Scientist: The target is the putative metallo-hydrolase YflN from Eubacteriales.

Target sequence: MLVTDGIHLIDGVKGAHVYVVTGLHTFLVDSGMPGQEDRILKYLNSIGLDPTAAEGIILTHYDIDHVGSAVILQKTMKCPLYAHSLEIPFINGQLKRHGIKRWLPLLTRPIYGKLTIPENICSLKDQKLFGEWEIIPTPGHTPGHIVLYRNGVAIVGDLFQGGELRLAPKFFTWDKEKLIESARTITSRPLRWILPGHGPATPASSHWLDNLQRTLK

Starting minibinder: MKKISRKELIERFKKLSEVLPEKYGLDANIVYANENIPGLIAFEIGDNLVVLIADNDDDDDDDVERDWRAVFFDEDADSFKEIDLEKLLKLGE

In silico complex, binder last:
């Protein structure tokens, strides 16, 4: 569904939300669980978007429910994958994910399928922009987690959940102090819309932003 | 354990969240229940994590009865152990 500023939230994707950014530049943000490629491609076709015209797929962080369909989409769409350099070793299998996240791909495989490892991922470490979108490092949930920001719209991955704007649970968080700092950084920016990986797209005029700031202390 | 729907499982764990603190002194919460990943639920009991995993059905319908596994995550061992879900749910009765 269209949310704001030519940004679509793809309905029915298993896992985290997948966003399509349209306009002067066209790209995807995240890719859902494994096996979501057909649902994503059908949505692109339904809005008249040629999948091969996309400039890339930006991965906010390494969690299985964000990167799960990235490999097959990369091949079908013939576009690059992008992630922060600190995420890449976890996505490409050089490093094991932290805590329960190490085991989630194994535990969920019977339901959602095998997580496929991408061969090539372009680094965003020193890149401050993707088109007109600012790339903001927001470590905490994962070491190299990023937010995309433009004109008061923030695509926030798992920095916080939508609706009630809650921080990620401790069992899914790499570094709680860095998560809090990153949340303070983003909520101090001018905001119109918060587009999370989980939960509803949230207007910044909602009272939940005030509640989140109280939680941040 | 008999098949149980996701909707009923969540209701049973919400009941556990009310009962465990009162009867056993254990704080308890559902800490992960994403409608876009319906086969995965996480439940905190005290300082421990229990993960609930559907075995073989990727249906979005919360009323569909499924087989569920319960696994306890051991942070110190970086491992998990399967536990008796029916026994856990009975604590809420």
């Amino acid at each position: 569904m269209l949310v704001t500023d030519g940004i679509h939230l793809i309905d029915g994707v298993k896992g985290a939300h997948v966003y399509v950014v349209t306009g002067l530049h066209t790209f995807l943000v995240d890719s859902g669980m494994p096996g979501q490629e057909d649902r994503i491609l059908k949505y692109l076709n339904s809005i008249g978007l040629d999948p091969t015209a996309a400039e890339g797929i930006i991965l906010t962080h390494y969690d299985i429910d964000h990167v799960g369909s990235a490999v097959i989409l990369q091949k079908t769409m013939k576009c690059p994958l992008y992630a922060h350099s600190l995420e890449i070793p976890f996505i490409n299998g050089q490093l094991k994910r932290h805590g329960i996240k190490r085991w989630l791909p194994l535990l969920t495989r019977p339901i959602y399928g095998k997580l496929t490892i991408p061969e090539n991922i372009c680094s965003l470490k020193d890149q401050k922009l993707f088109g007109e979108w600012e790339i903001i490092p927001t470590p905490g949930h994962t070491p190299g987690h990023i937010v995309l920001y433009r004109n008061g719209v923030a695509i926030v991955g798992d920095l916080f959940q939508g609706g009630e704007l809650r921080l990620a649970p401790k069992f899914f968080t790499w570094d709680k102090e860095k998560l809090i700092e990153s949340a303070r950084t983003i909520t101090s920016r001018p905001l119109r819309w918060i587009l999370p990986g989980h939960g509803p797209a949230t207007p910044a005029s909602s009272h939940w932003l005030d509640n989140l700031q109280r939680t941040l202390k | 354990m008999k098949k149980i729907s996701r909707k009923e499982l969540i209701e049973r764990f919400k009941k556990l969240s009310e009962v465990l603190p009162e009867k056993y002194g254990l704080d308890a919460n559902i800490v992960y229940a994403n409608e876009n990943i319906p086969g995965l639920i996480a439940f905190e009991i005290g300082d421990n994590l229990v993960v609930l995993i559907a075995d073989n059905d990727d249906d979005d319908d919360d009323d569909v009865e499924r087989d569920w596994r319960a696994v306890f995550f051991d942070e110190d061992a970086d491992s998990f152990k399967e536990i008796d879900l029916e026994k856990l749910l009975k604590l809420g009765e």

All structures and outcomes here are computational predictions, with nothing measured in an assay.

Is V31I an upgrade for the binder?

Colleague: No, it is predicted to be more of a sidegrade. Val31, in the binder's first strand, only grazes target Pro169, while the longer isoleucine reaches target Phe171. Binder Asn36 and Leu40 lose some packing, which may offset that gain. The starting design stays.

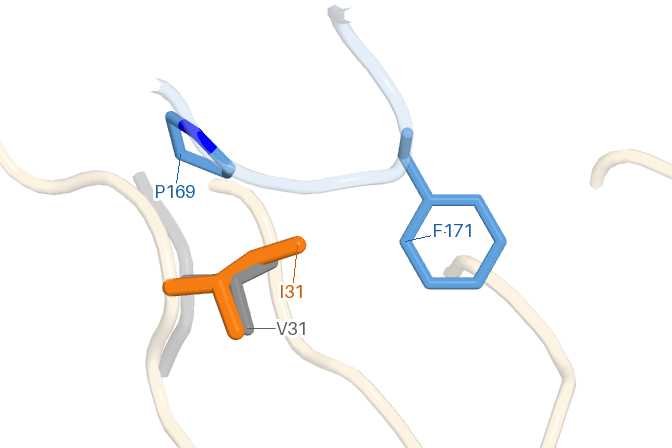
V31I near target Pro169 and Phe171, with the old side chain gray, the new one orange and target residues blue. These views use one predicted model apiece and draw its polar contacts as dashes; a bond that most other predictions lack is treated as absent in the text.

Scientist: Do N36R and D78S together favour or disfavour binding?

Colleague: They disfavour it in the prediction, so both are dropped. In a binder loop, Arg36 keeps asparagine's backbone hydrogen bond to target Gly15 and adds bonds to target Val13 and His17. In the fifth strand, however, serine gives up Asp78's salt bridge to target Arg102 and hydrogen bond to target Trp103. Losing that charge pair may outweigh the gains, though either edit could be responsible.

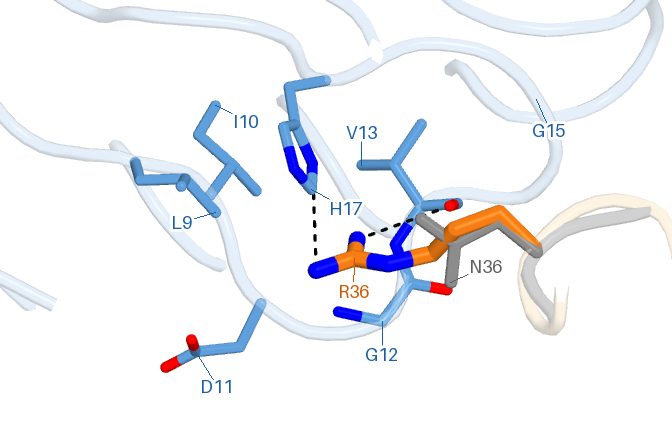
N36R beside target Val13, Gly15 and His17.

Scientist: Is D59S likely to hurt the interaction?

Colleague: No, the predicted interaction stays about the same. The binder's loop residue Asp59 only brushes target Lys14, and serine makes no lasting contact, so there seems little to lose. The edit is not kept.

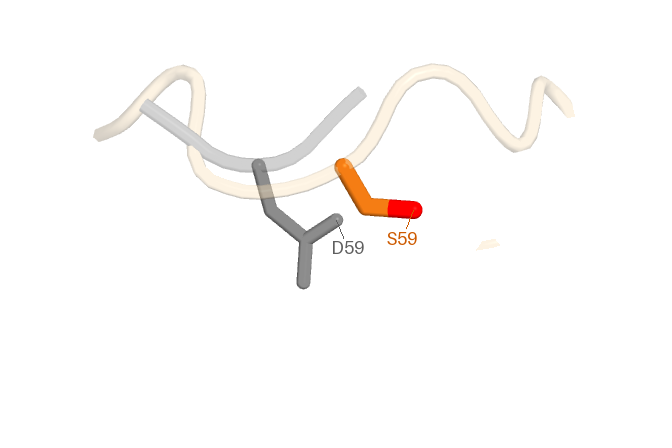
D59S, with no target residue close enough to be drawn.

Scientist: Do I37N and A54S make a better or a worse binder?

Colleague: A far worse one, by prediction, and both are discarded. Binder Ile37 sits in a loop against target Gly15, Met33, Asp65 and Tyr112, whereas Ala54, in the third strand, hardly meets target Ile111. The mutant cannot be placed on the target with confidence, so its contacts are unknown. I suspect the swap of a well-packed hydrophobic side chain for a polar one at 37, but the edits are not separated.

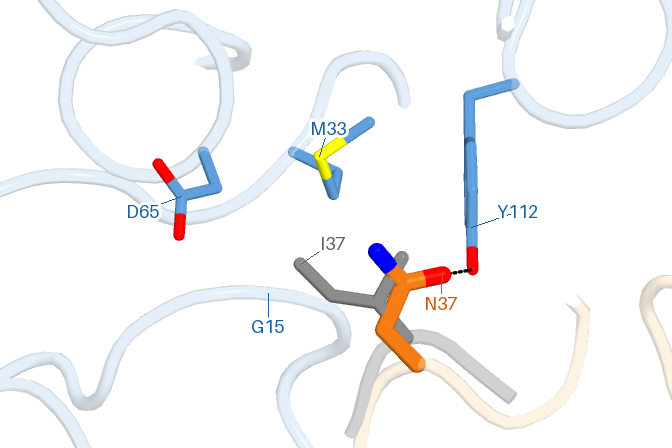
I37N with target Gly15, Met33, Asp65 and Tyr112.

Scientist: How would you characterise the outcome of L40F with F80V?

Colleague: Improved predicted binding. In the binder's second strand, Phe40 keeps leucine's contact with target Leu104 and also reaches target Phe172. In the fifth, the smaller Val80 holds on to target Trp103 but lets go of target Leu107. Binder Asp57 also gains a backbone hydrogen bond with target Lys14. The added aromatic packing may help, though neither edit can be credited alone. This mutant becomes the best design so far.

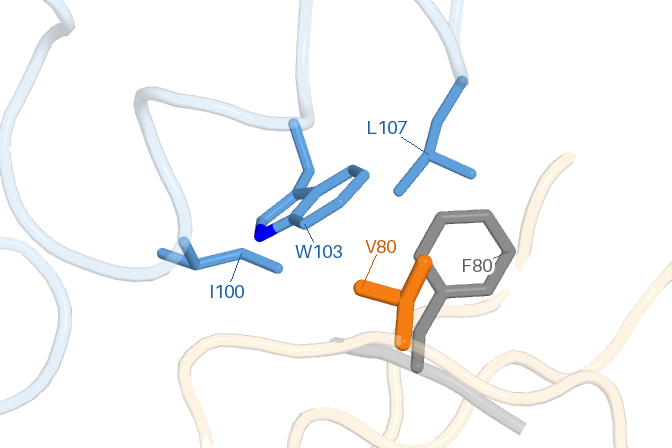
F80V near target Ile100, Trp103 and Leu107.

Scientist: Do N36Y and V71L strengthen or weaken the complex?

Colleague: They are predicted to weaken it, and neither is kept. Binder Tyr36 retains the backbone bond to target Gly15 and leans on target His17. In the fourth strand, Leu71 meets target Leu107 just as valine does. Elsewhere, binder Tyr32 loses target Phe172, and binder Asp57 loses a hydrogen bond to target Tyr112. The added bulk may shift the binder away from those partners.

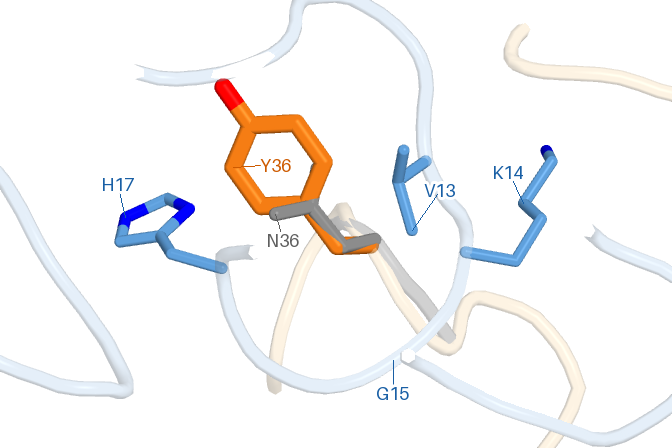
N36Y beside target Val13, Lys14, Gly15 and His17.

Scientist: Is Y32M an upgrade?

Colleague: Yes, a predicted upgrade. Tyrosine and methionine both rest against target Phe172 from the binder's first strand, and the gains come elsewhere: binder Val31, Asn34 and Phe73 now lie against target Pro169, His198 and Phe171, respectively, although Asp57's backbone bond with target Lys14 goes. A slimmer, flexible side chain may let the surfaces settle closer. Met32 joins the best design so far.

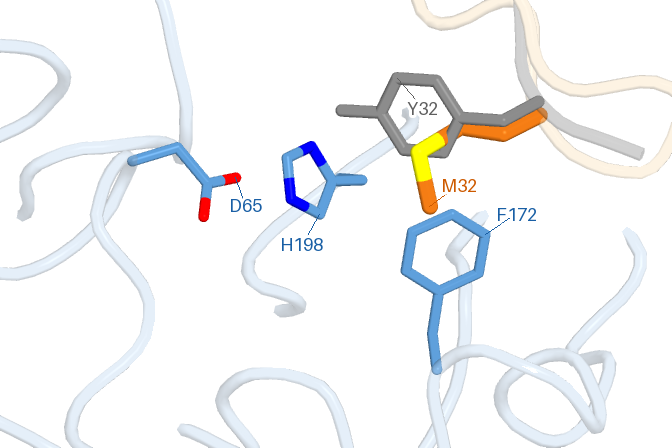
Y32M near target Asp65, Phe172 and His198.

Scientist: Does A42V favour or disfavour binding?

Colleague: It disfavours binding in the model and is dropped. In the binder's second strand, valine touches target Phe172 as alanine does. Binder Phe40 gains target Thr108, but Val31 and Asn34 lose their new packing, and Ile37 loses target Asp65. Branching close to the backbone may disturb the fit without reaching a new partner.

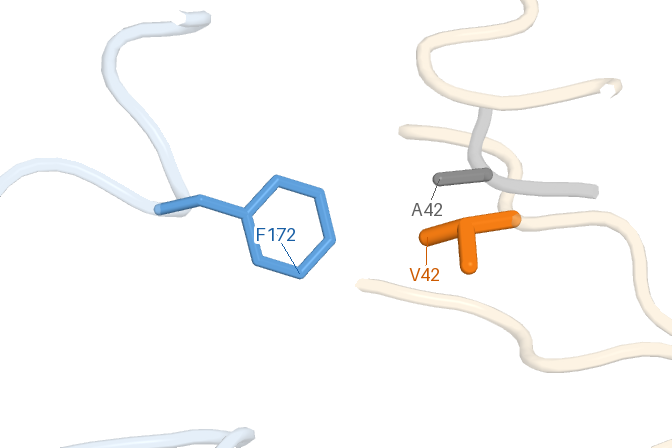
A42V beside target Phe172.

Scientist: Are I37M and A42F likely to hurt the interaction?

Colleague: No, they are predicted to help. Binder Met37 keeps target Gly15 and Tyr112, trading target Asp65 and His198 for target Met33. Binder Phe42 spans target Leu104 and Phe172, while Phe40 leaves those residues and gains target Leu107 and Thr108. Binder Met32 also reaches target Pro169. The rings seem to share out a broad hydrophobic surface, but Met37 may contribute too. Both edits enter the best design so far.

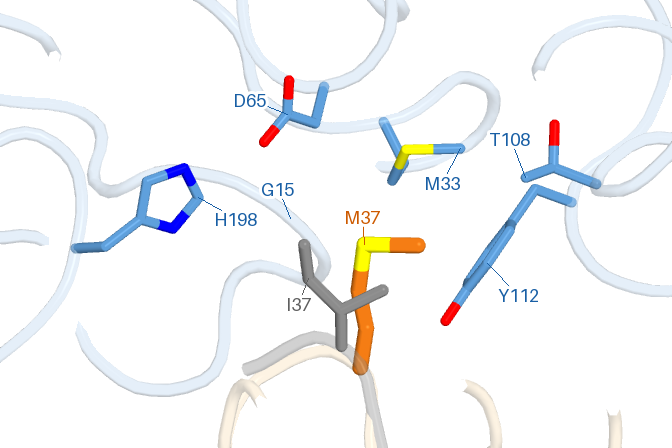
I37M among target Gly15, Met33, Asp65, Thr108, Tyr112 and His198.

Scientist: Do A54E and D57N give a better or a worse binder?

Colleague: A worse one, as modelled, so neither stays. Binder Glu54, like alanine, only skims target Ile111. In the following loop, Asp57 has a backbone bond with target Lys14 and both hydrogen-bonds to and lies against target Tyr112, and asparagine loses all of this. That seems the likelier cost, and a new salt bridge from binder Asp47 to target Lys170 does not rescue it.

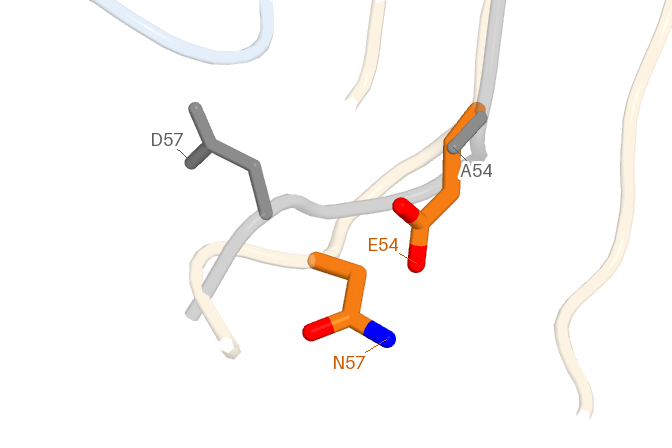
D57N and A54E, with the old binder laid onto the new pose and no target residue close enough to be drawn.

Scientist: What is the outcome of V31I with F73Y?

Colleague: Essentially unchanged predicted binding. Binder Ile31 presses against target Pro169 and Phe171, but neighbouring Met32 loses Pro169, so contact seems mostly to be redistributed. In the fourth strand, Tyr73 covers target Gly99, Ile100 and Trp103 as phenylalanine does. Neither edit is kept.

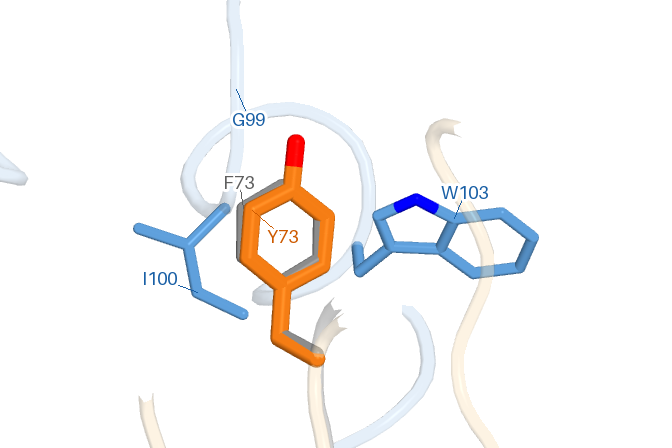
F73Y against target Gly99, Ile100 and Trp103.

Scientist: Does F73Y alone strengthen or weaken the complex?

Colleague: Neither, according to the prediction. The ring meets the same target residues and the hydroxyl finds no hydrogen-bond partner on the target, suggesting that the ring does the work. Binder Phe73 stays.

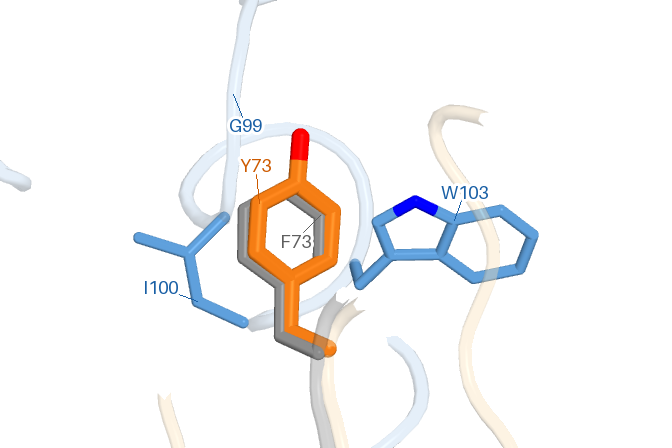
F73Y alone, with target Gly99, Ile100 and Trp103.

Scientist: Is F40L with E44Q an upgrade?

Colleague: No, a predicted sidegrade, and it is not kept. Binder Phe40 by now covers target Leu107, Thr108, Ile111 and Tyr112, of which leucine keeps only Thr108. Along the same strand, Gln44 still touches target Phe171 but lacks glutamate's salt bridge to target Lys170. New packing from binder Val31, Val51 and Ile53 may compensate. Neither the ring nor the charge appears indispensable in this design.

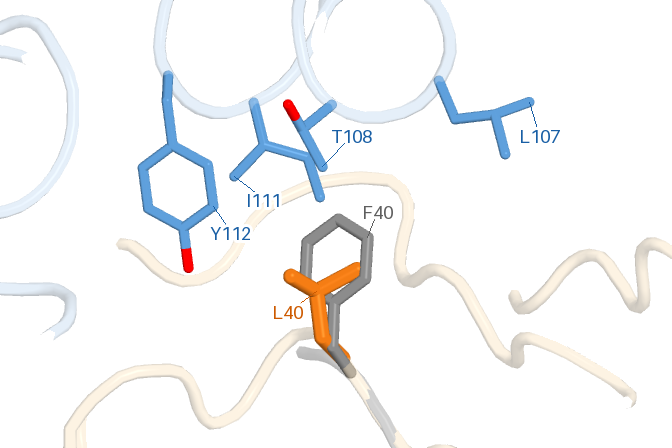
F40L near target Leu107, Thr108, Ile111 and Tyr112.

Scientist: Do N36L and F42W favour or disfavour binding?

Colleague: They are expected to disfavour it, and both are dropped. Binder Asn36 here hydrogen-bonds to the backbone of target Gly15 and to target His17. Leucine, whose side chain cannot hydrogen-bond, loses these links and touches target Gly12 instead. Binder Trp42 keeps target Leu104 and Phe172, but binder Asp57 and Asp60 lose their links to target Lys14. The disrupted polar network is a plausible cause, though tryptophan's bulk could also matter.

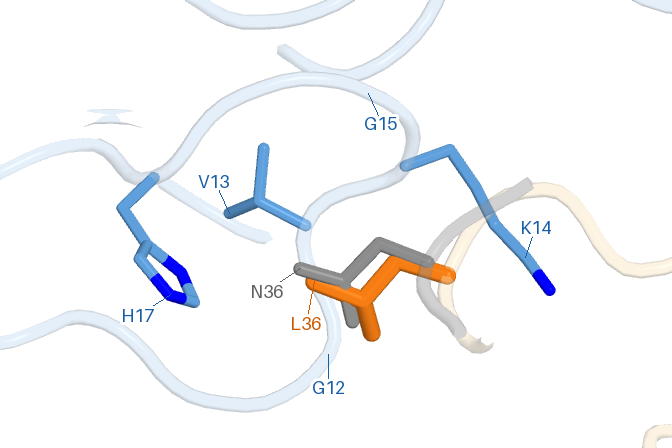
N36L beside target Gly12, Val13, Lys14, Gly15 and His17.

Scientist: Are M32V and D57W likely to hurt the interaction?

Colleague: Yes, the predicted loss is large, and neither is kept. The shorter binder Val32 retains target Phe172 but no longer reaches target Pro169. Binder Trp57 lies against target Ile111 and Tyr112, giving up aspartate's hydrogen bonds with target Lys14 and Tyr112, and binder Met37 loses Tyr112 as well. Hydrophobic bulk seems a poor substitute for those bonds, but the contacts do not show how the edits share the damage.

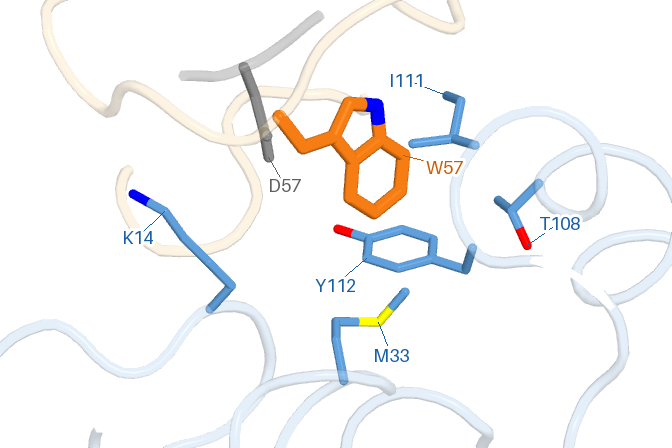
D57W near target Lys14, Met33, Thr108, Ile111 and Tyr112.

Scientist: Which design is best overall?

Colleague: The one carrying Y32M, I37M, L40F, A42F and F80V. It is predicted to bind far better than the start, with a confidently modelled interface.

Final sequence: MKKISRKELIERFKKLSEVLPEKYGLDANIVMANENMPGFIFFEIGDNLVVLIADNDDDDDDDVERDWRAVFFDEDADSVKEIDLEKLLKLGE

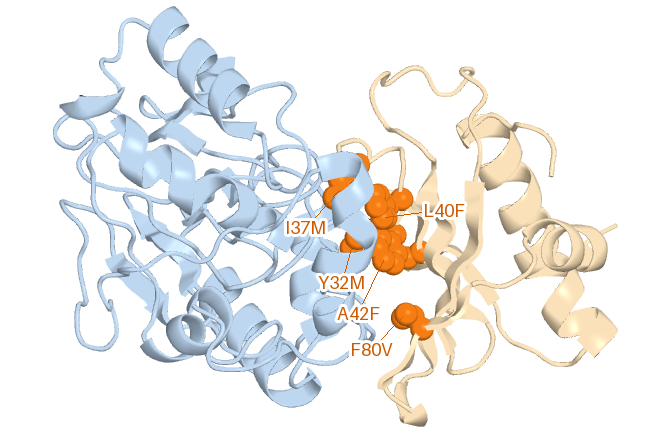
The whole final complex, with the target pale blue, the binder pale orange and the side chains that differ from the start as orange spheres.

Scientist: What does this target want from a binder?

Colleague: The predictions favour a hydrophobic strand face with polar anchors around it. Binder Met32 suits target Pro169 and Phe172, and it is the only gain traced to a single edit. Binder Met37 supplies a nonpolar chain against target Met33 and Tyr112. Phenylalanines at 40 and 42 cover target Leu104, Leu107, Thr108, Ile111 and Phe172, though 40 tolerates leucine alongside E44Q. Position 73 takes either phenylalanine or tyrosine against target Ile100 and Trp103, supported by binder Leu49 and Val80.

Among the binder's polar residues, the predictions favour keeping Asn36 by target Gly15 and His17, Asp57 by target Lys14 and Tyr112, and Asp78 by target Arg102. Every mutant replacing one of these fares worse, although each also carries another edit. Binder Asn34 and Asp60 add links to target His198 and Lys14, while the edits at 31 and 59 make little difference. The predictions argue against valine at 42 and, less certainly, against a polar side chain at 37 or trading the anchors' hydrogen bonds for hydrophobic bulk.